Q: The target's only tryptophan sits in a loop at the binding site. What is this protein, and what is the starting binder?

A: The target is the toxin CcdB from Sphingomonadales: MAQFDVFRLDADTMVVDVQSDFHEGLRSRLTVPVQEVDVAGHRAKTRLNPIVVMNGQNFVVMTEWAASVPDGLLRQPVGSLADHRDVIIGAFDMLLTGF

The binder is a nanobody, starting as: QVQLQESGGGLVQAGSSLRLACAATGSPVSKMTVGWYRQAPGKQRGMVAIIMAIGLIGYADSVKGRFTISRDNAKNTVYLQMNSLKPEDTATYYCHAGIFLISGDTAKFYLYWGQGTQVTVSS

In silico complex, binder last:
Amino acid sequence: MAQFDVFRLDADTMVVDVQSDFHEGLRSRLTVPVQEVDVAGHRAKTRLNPIVVMNGQNFVVMTEWAASVPDGLLRQPVGSLADHRDVIIGAFDMLLTGF
Amino acid sequence: QVQLQESGGGLVQAGSSLRLACAATGSPVSKMTVGWYRQAPGKQRGMVAIIMAIGLIGYADSVKGRFTISRDNAKNTVYLQMNSLKPEDTATYYCHAGIFLISGDTAKFYLYWGQGTQVTVSS
Repeated sequence: MAQFDVFRLDADTMVVDVQSDFHEGLRSRLTVPVQEVDVAGHRAKTRLNPIVVMNGQNFVVMTEWAASVPDGLLRQPVGSLADHRDVIIGAFDMLLTGF
Repeated sequence: QVQLQESGGGLVQAGSSLRLACAATGSPVSKMTVGWYRQAPGKQRGMVAIIMAIGLIGYADSVKGRFTISRDNAKNTVYLQMNSLKPEDTATYYCHAGIFLISGDTAKFYLYWGQGTQVTVSS
């Protein structure tokens, strides 16, 4: 389990693990939902909600919906967004310091 | 199942105020992040204001100082108070909410949109 691993929690729910690996001893991890862009025209690309690519598909990072998920639900990642680290952390900077 | 219903839109003159309401059913708004988004013709839908379950509030730069988001847990409703309205605030305003539900060995993120309410500001 590494920071920026992506997990499918059920058929309609995918999350990216954004918690630093420094905190691996915790029993839960901070996650952010990612959602496939079905209708790219419904949501503007923004710094808060960047569009990222994983496995040839586009996802919206839903930064303001971040939530803690128990470790037991984060098994067998389906991919990684580590290549988009700076964009994802930039979205958190915007959320935490100003819109 | 969460449902969101917006109300309070209308046609007003520039400089007027409106108060939008987003009434939720199916889950307490205190457990949700709830936001107002707007879409003008020919533009993409953009965030206006959000209130997180923990109470953190954010605003788009274009509305700071004029709009106020608030939450009434007893009425299960999120409000957007819009003051000093300008013609460029003309849009369809949507309530948008997200919630994680953890039930035993599952966690599921749900997203909901309301139907939208029209705000038209004439000069």

Every structure and binding change here is a computer prediction rather than an observation. Numbering runs sequentially along each chain, not by an antibody scheme. That tryptophan is target W65, and all swaps are in the nanobody.

Q: In CDR3, L111 rests against target M62 and W65. Does L111->V gain affinity?

A: No, predicted affinity drops, and the mutant has no reliable placement on the target. Valine is shorter and branches close to the backbone, so it may not reach those hydrophobic side chains.

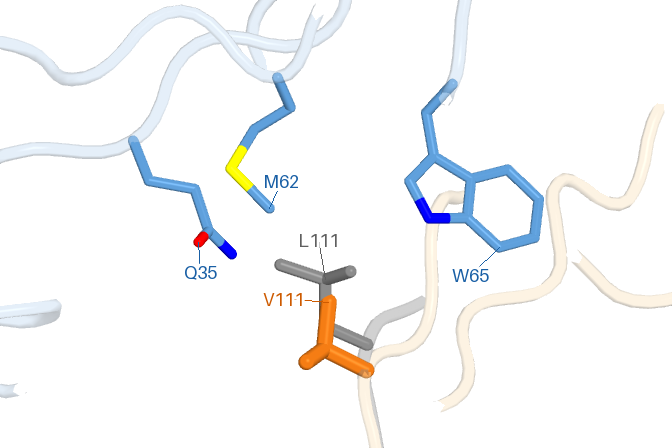
L111->V near target Q35, M62 and W65, with the old side chain gray, the new one orange and target residues blue. These views use one predicted model apiece and draw its polar contacts as dashes; the text follows the consensus of the predictions, so the two can differ.

Q: Suppose that same leucine gets L111->N instead. Would that be an upgrade?

A: No, a predicted downgrade, again with an uncertain binding mode. Asparagine is near leucine in size, but its polar amide probably suits the methionine and tryptophan poorly.

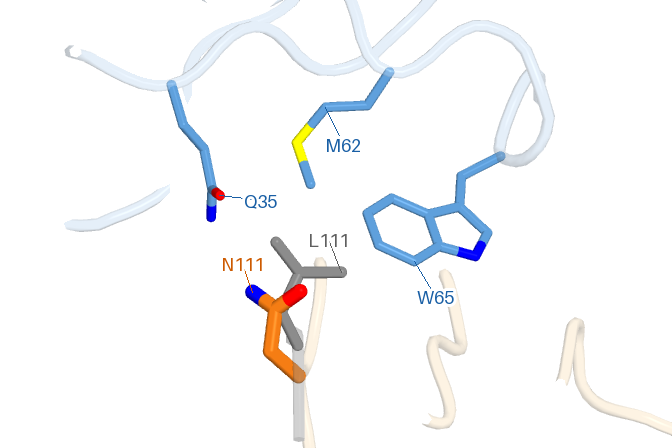
L111->N beside target Q35, M62 and W65.

Q: G98, in the nanobody's CDR3, just grazes target W65. Does G98->R disrupt association?

A: Yes, modelled association suffers, and no dependable complex emerges. Glycine has no side chain, so arginine may crowd the space beside the tryptophan.

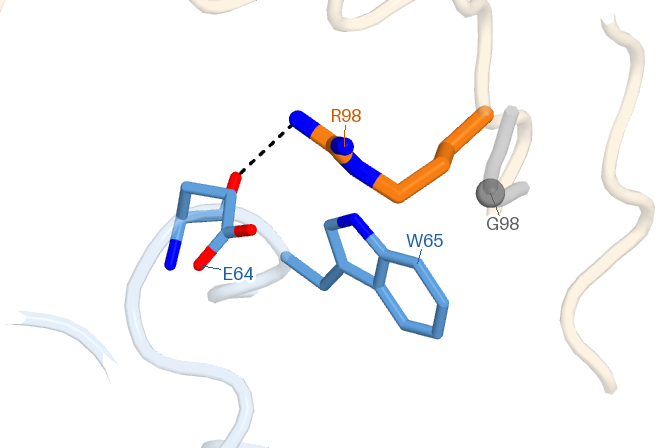
G98->R with target E64 and W65.

Q: F109 in CDR3 lies against target P33 and W65 and makes a backbone hydrogen bond to target T13. Does F109->L retain, exceed or fall short of the current lead's binding?

A: It roughly retains it in the prediction. Leucine keeps only the P33 contact, suggesting that a smaller hydrophobic group can suffice. With no gain, the phenylalanine stays.

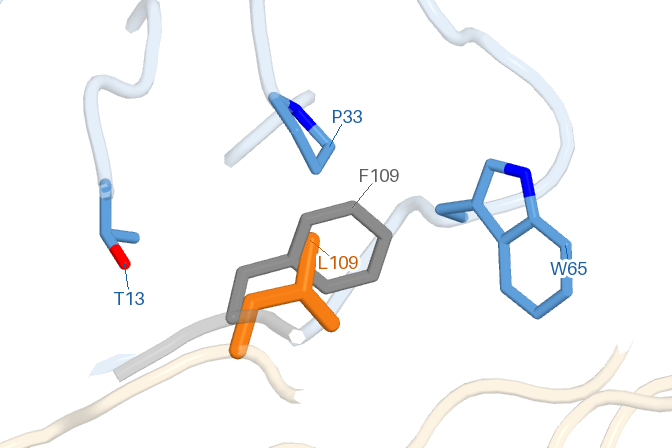
F109->L among target T13, P33 and W65.

Q: L56 in CDR2 brushes target L95. After L56->I, does the nanobody attach better?

A: No, it is expected to attach about as before. Isoleucine makes no lasting contact, but there was little to lose. The swap is left out.

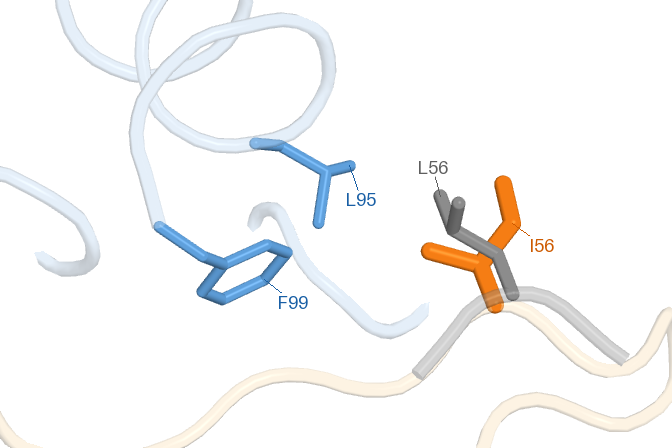
L56->I near target L95 and F99.

Q: Back at F109, with its contacts to target T13, P33 and W65, does F109->N raise affinity?

A: No, computed affinity falls, and the docking becomes uncertain. Since leucine is tolerated, the likely trouble is a polar group on a hydrophobic patch, more than the missing ring.

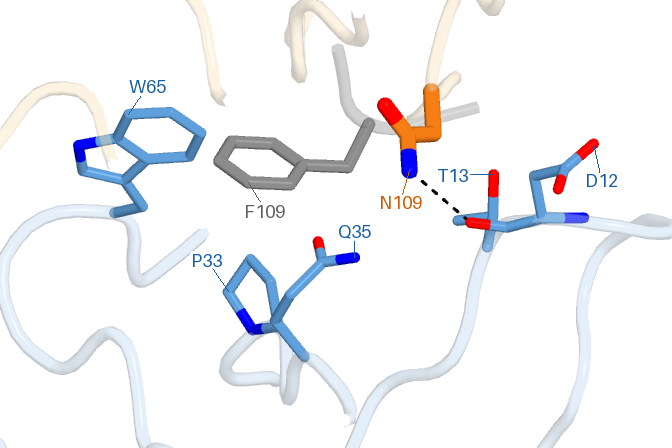
F109->N with target D12, T13, P33, Q35 and W65.

Q: T33 in CDR1 sits against target E64 and W65. Would T33->H be an upgrade?

A: No, a downgrade in the model, with no trustworthy arrangement of the two proteins. The histidine ring may be too bulky this close to the target loop.

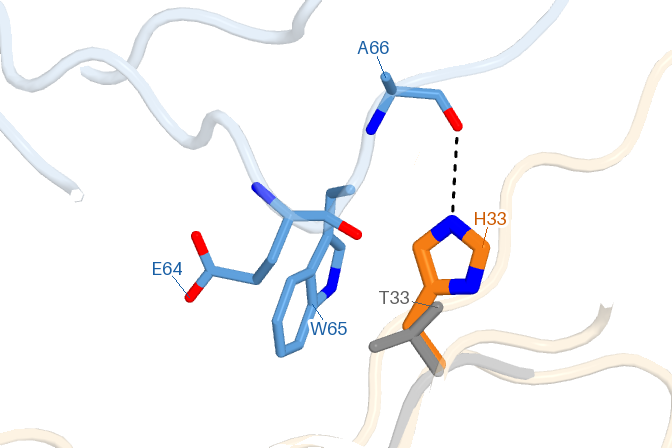
T33->H beside target E64, W65 and A66.

Q: H96 in CDR3 hydrogen-bonds to target R43 and leans on target W65. Does H96->L disrupt association?

A: No, predicted association is essentially unaffected. Leucine keeps the tryptophan contact without the hydrogen bond, so that bond seems to add little. The starting design remains the current lead.

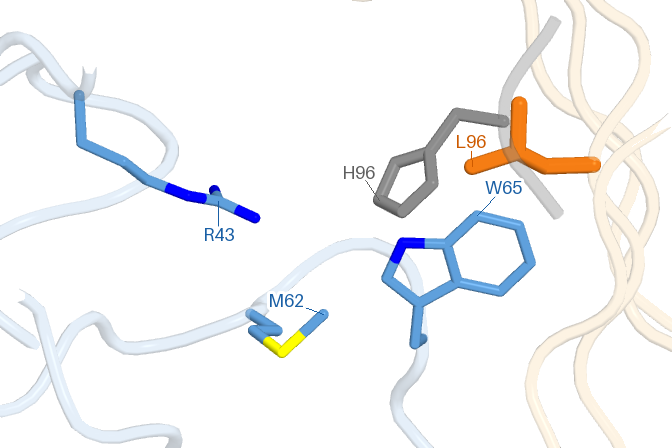
H96->L with target R43, M62 and W65.

Q: Take T33 again, against target E64 and W65. Does T33->S match, exceed or fall short of the current lead?

A: It far exceeds it in predicted binding. Serine keeps the W65 contact and gives up E64. Meanwhile, in CDR2, I50 gains target W65, and M52 gains target E64 and A66. Removing threonine's methyl group plausibly lets the target loop settle closer to CDR2, which fits histidine's poor showing. This mutant becomes the current lead.

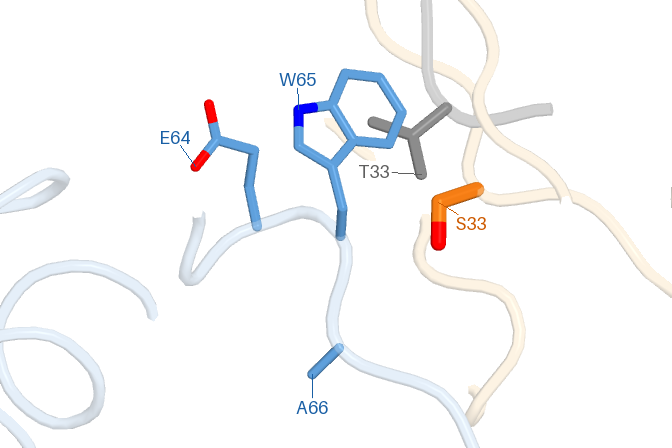
T33->S next to target E64, W65 and A66.

Q: With S33 in place, nanobody G98 still only skims target W65. Does G98->R now make it attach better?

A: No, it is predicted to attach far less well than the current lead, with no credible placement. Arginine hurts in both backgrounds, consistent with a lack of room there.

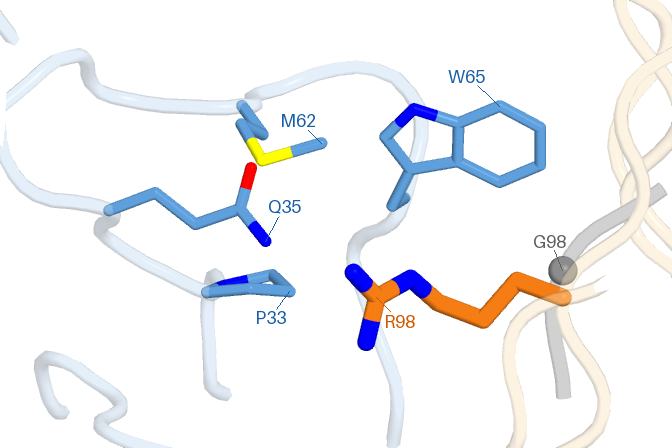
G98->R among target P33, Q35, M62 and W65.

Q: I50 in CDR2 now touches target E64 and W65. Is I50->K an affinity gain?

A: No, modelled affinity falls sharply. Lysine forms a salt bridge with E64 but loses W65, and the nanobody shifts. L111 picks up target Q35, while M52, I54 and L56 lose target A66, A67 and L96, respectively. The charge pair apparently cannot repay so much lost hydrophobic contact.

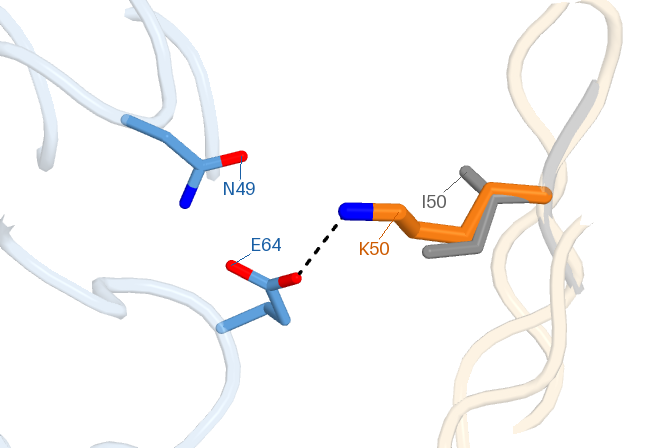
I50->K near target N49 and E64, with the old binder overlaid on the new pose.

Q: Y59 in CDR2 lightly touches target L95 and G98. Suppose it gets Y59->D. Is that an upgrade?

A: No, a large predicted downgrade. Aspartate still grazes L95, and nanobody M52 loses target E64. These small changes do not explain so large a drop. Perhaps the ring supports CDR2, or a negative charge is unwelcome near the target's C-terminus.

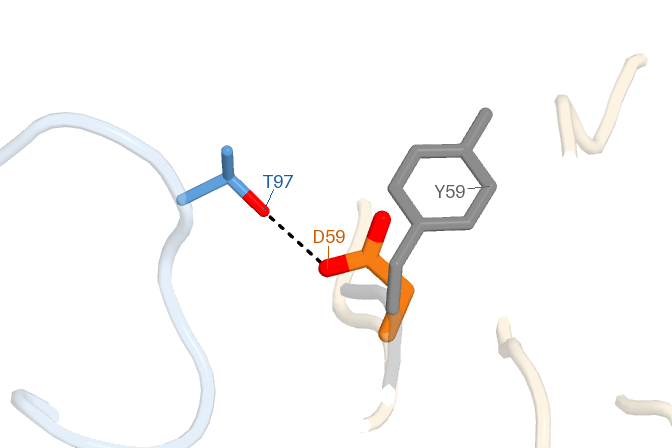
Y59->D near target T97.

Q: S33 rests on target W65. Does S33->R disrupt association?

A: Yes, severely in the prediction, leaving no convincing bound structure. Arginine might seem a partner for nearby target E64, but the series points to size: serine fares best, then threonine, while histidine and arginine both hurt.

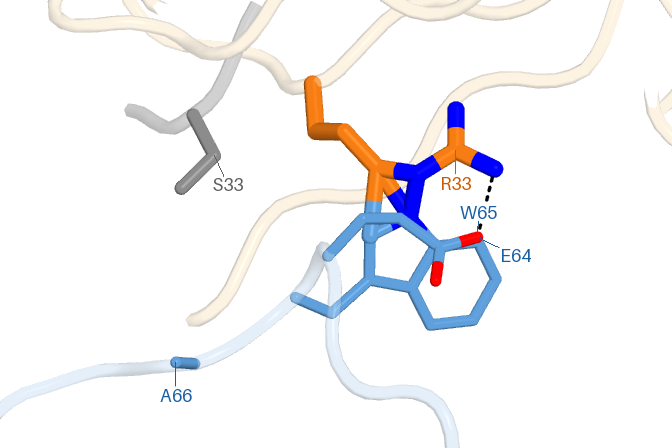
S33->R beside target E64, W65 and A66.

Q: In the current lead, L111 contacts target W65. Does L111->W hold, exceed or fall short of that design's binding?

A: It falls far short, as computed. The new ring lies against target Q35 instead of W65. Taken with valine and asparagine, this suggests the spot needs both leucine's shape and its hydrophobicity.

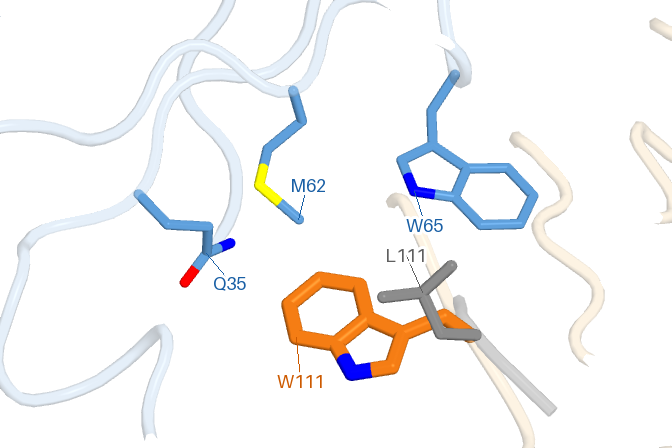
L111->W with target Q35, M62 and W65.

Q: I102 in CDR3 lies on target P70 and L73. After I102->P, does the nanobody attach better?

A: Yes, it is predicted to attach better, although proline has no steady contact with the target. The gains come further along CDR3. T106 takes over from A107 against target L9 and hydrogen-bonds to that residue's backbone, while K108 gains close contact with target D12. Proline restricts the backbone and may favor a loop shape that fits this edge of the site. The swap joins S33 in the current lead.

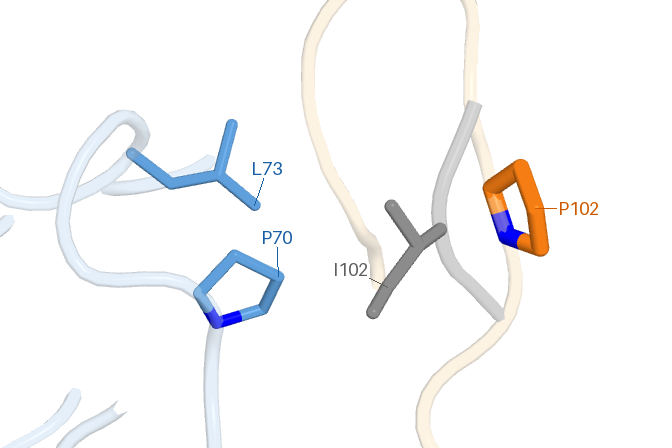
I102->P near target P70 and L73.

Q: I50 still sits against target E64 and W65. Does I50->Q improve affinity?

A: No, predicted affinity is much lower. Glutamine keeps both contacts and hydrogen-bonds to the backbone of E64. Nanobody Y37 gains a hydrogen bond to E64 and contact with W65, and S103 hydrogen-bonds to target D10. However, M47 loses target E64 and F99, and I54 loses target A67. As with lysine, new polar bonds seem a poor trade for hydrophobic contact. Isoleucine stays.

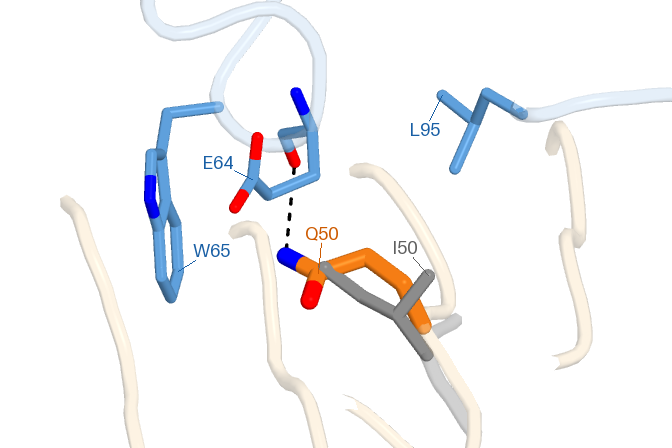
I50->Q with target E64, W65 and L95.

Q: Which design comes out best overall?

A: The one carrying T33->S and I102->P, with a confidently modelled interface and far better predicted binding than the start: QVQLQESGGGLVQAGSSLRLACAATGSPVSKMSVGWYRQAPGKQRGMVAIIMAIGLIGYADSVKGRFTISRDNAKNTVYLQMNSLKPEDTATYYCHAGIFLPSGDTAKFYLYWGQGTQVTVSS

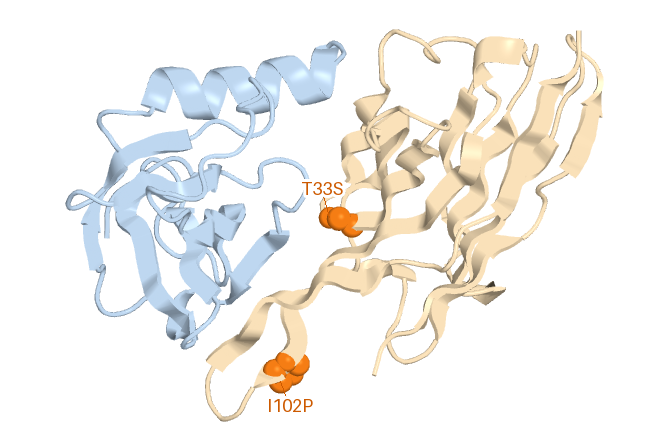
The whole final complex, with the target pale blue, the nanobody pale orange and the side chains that differ from the start as orange spheres.

Q: What does this target want from a binder?

A: The predictions favor a snug, mostly hydrophobic surround for target W65, formed by nanobody S33, I50, H96, F109 and L111. They prefer a very small side chain at 33, isoleucine at 50 and leucine at 111. Position 109 accepts phenylalanine or leucine, and 96 accepts histidine or leucine. Nearby, glycine at 98 fares better than arginine, and tyrosine at 59 far better than aspartate.

In CDR3, they favor proline at 102, with T106 against target L9 and K108 forming a salt bridge to target D12. Other modelled supports are untested by swaps: F100 covers target L9, V15, P33, A67 and V69; M52 and I54 meet target A66 and A67; and framework M47, A60, D61 and K64 hold the target's C-terminal end.

The predictions argue against bulk at 33, 98 or 111, shortening 111 to valine, and polar groups at 50, 109 or 111. Even a new salt bridge or hydrogen bond to target E64 is expected to be a bad bargain when it costs the surrounding hydrophobic fit.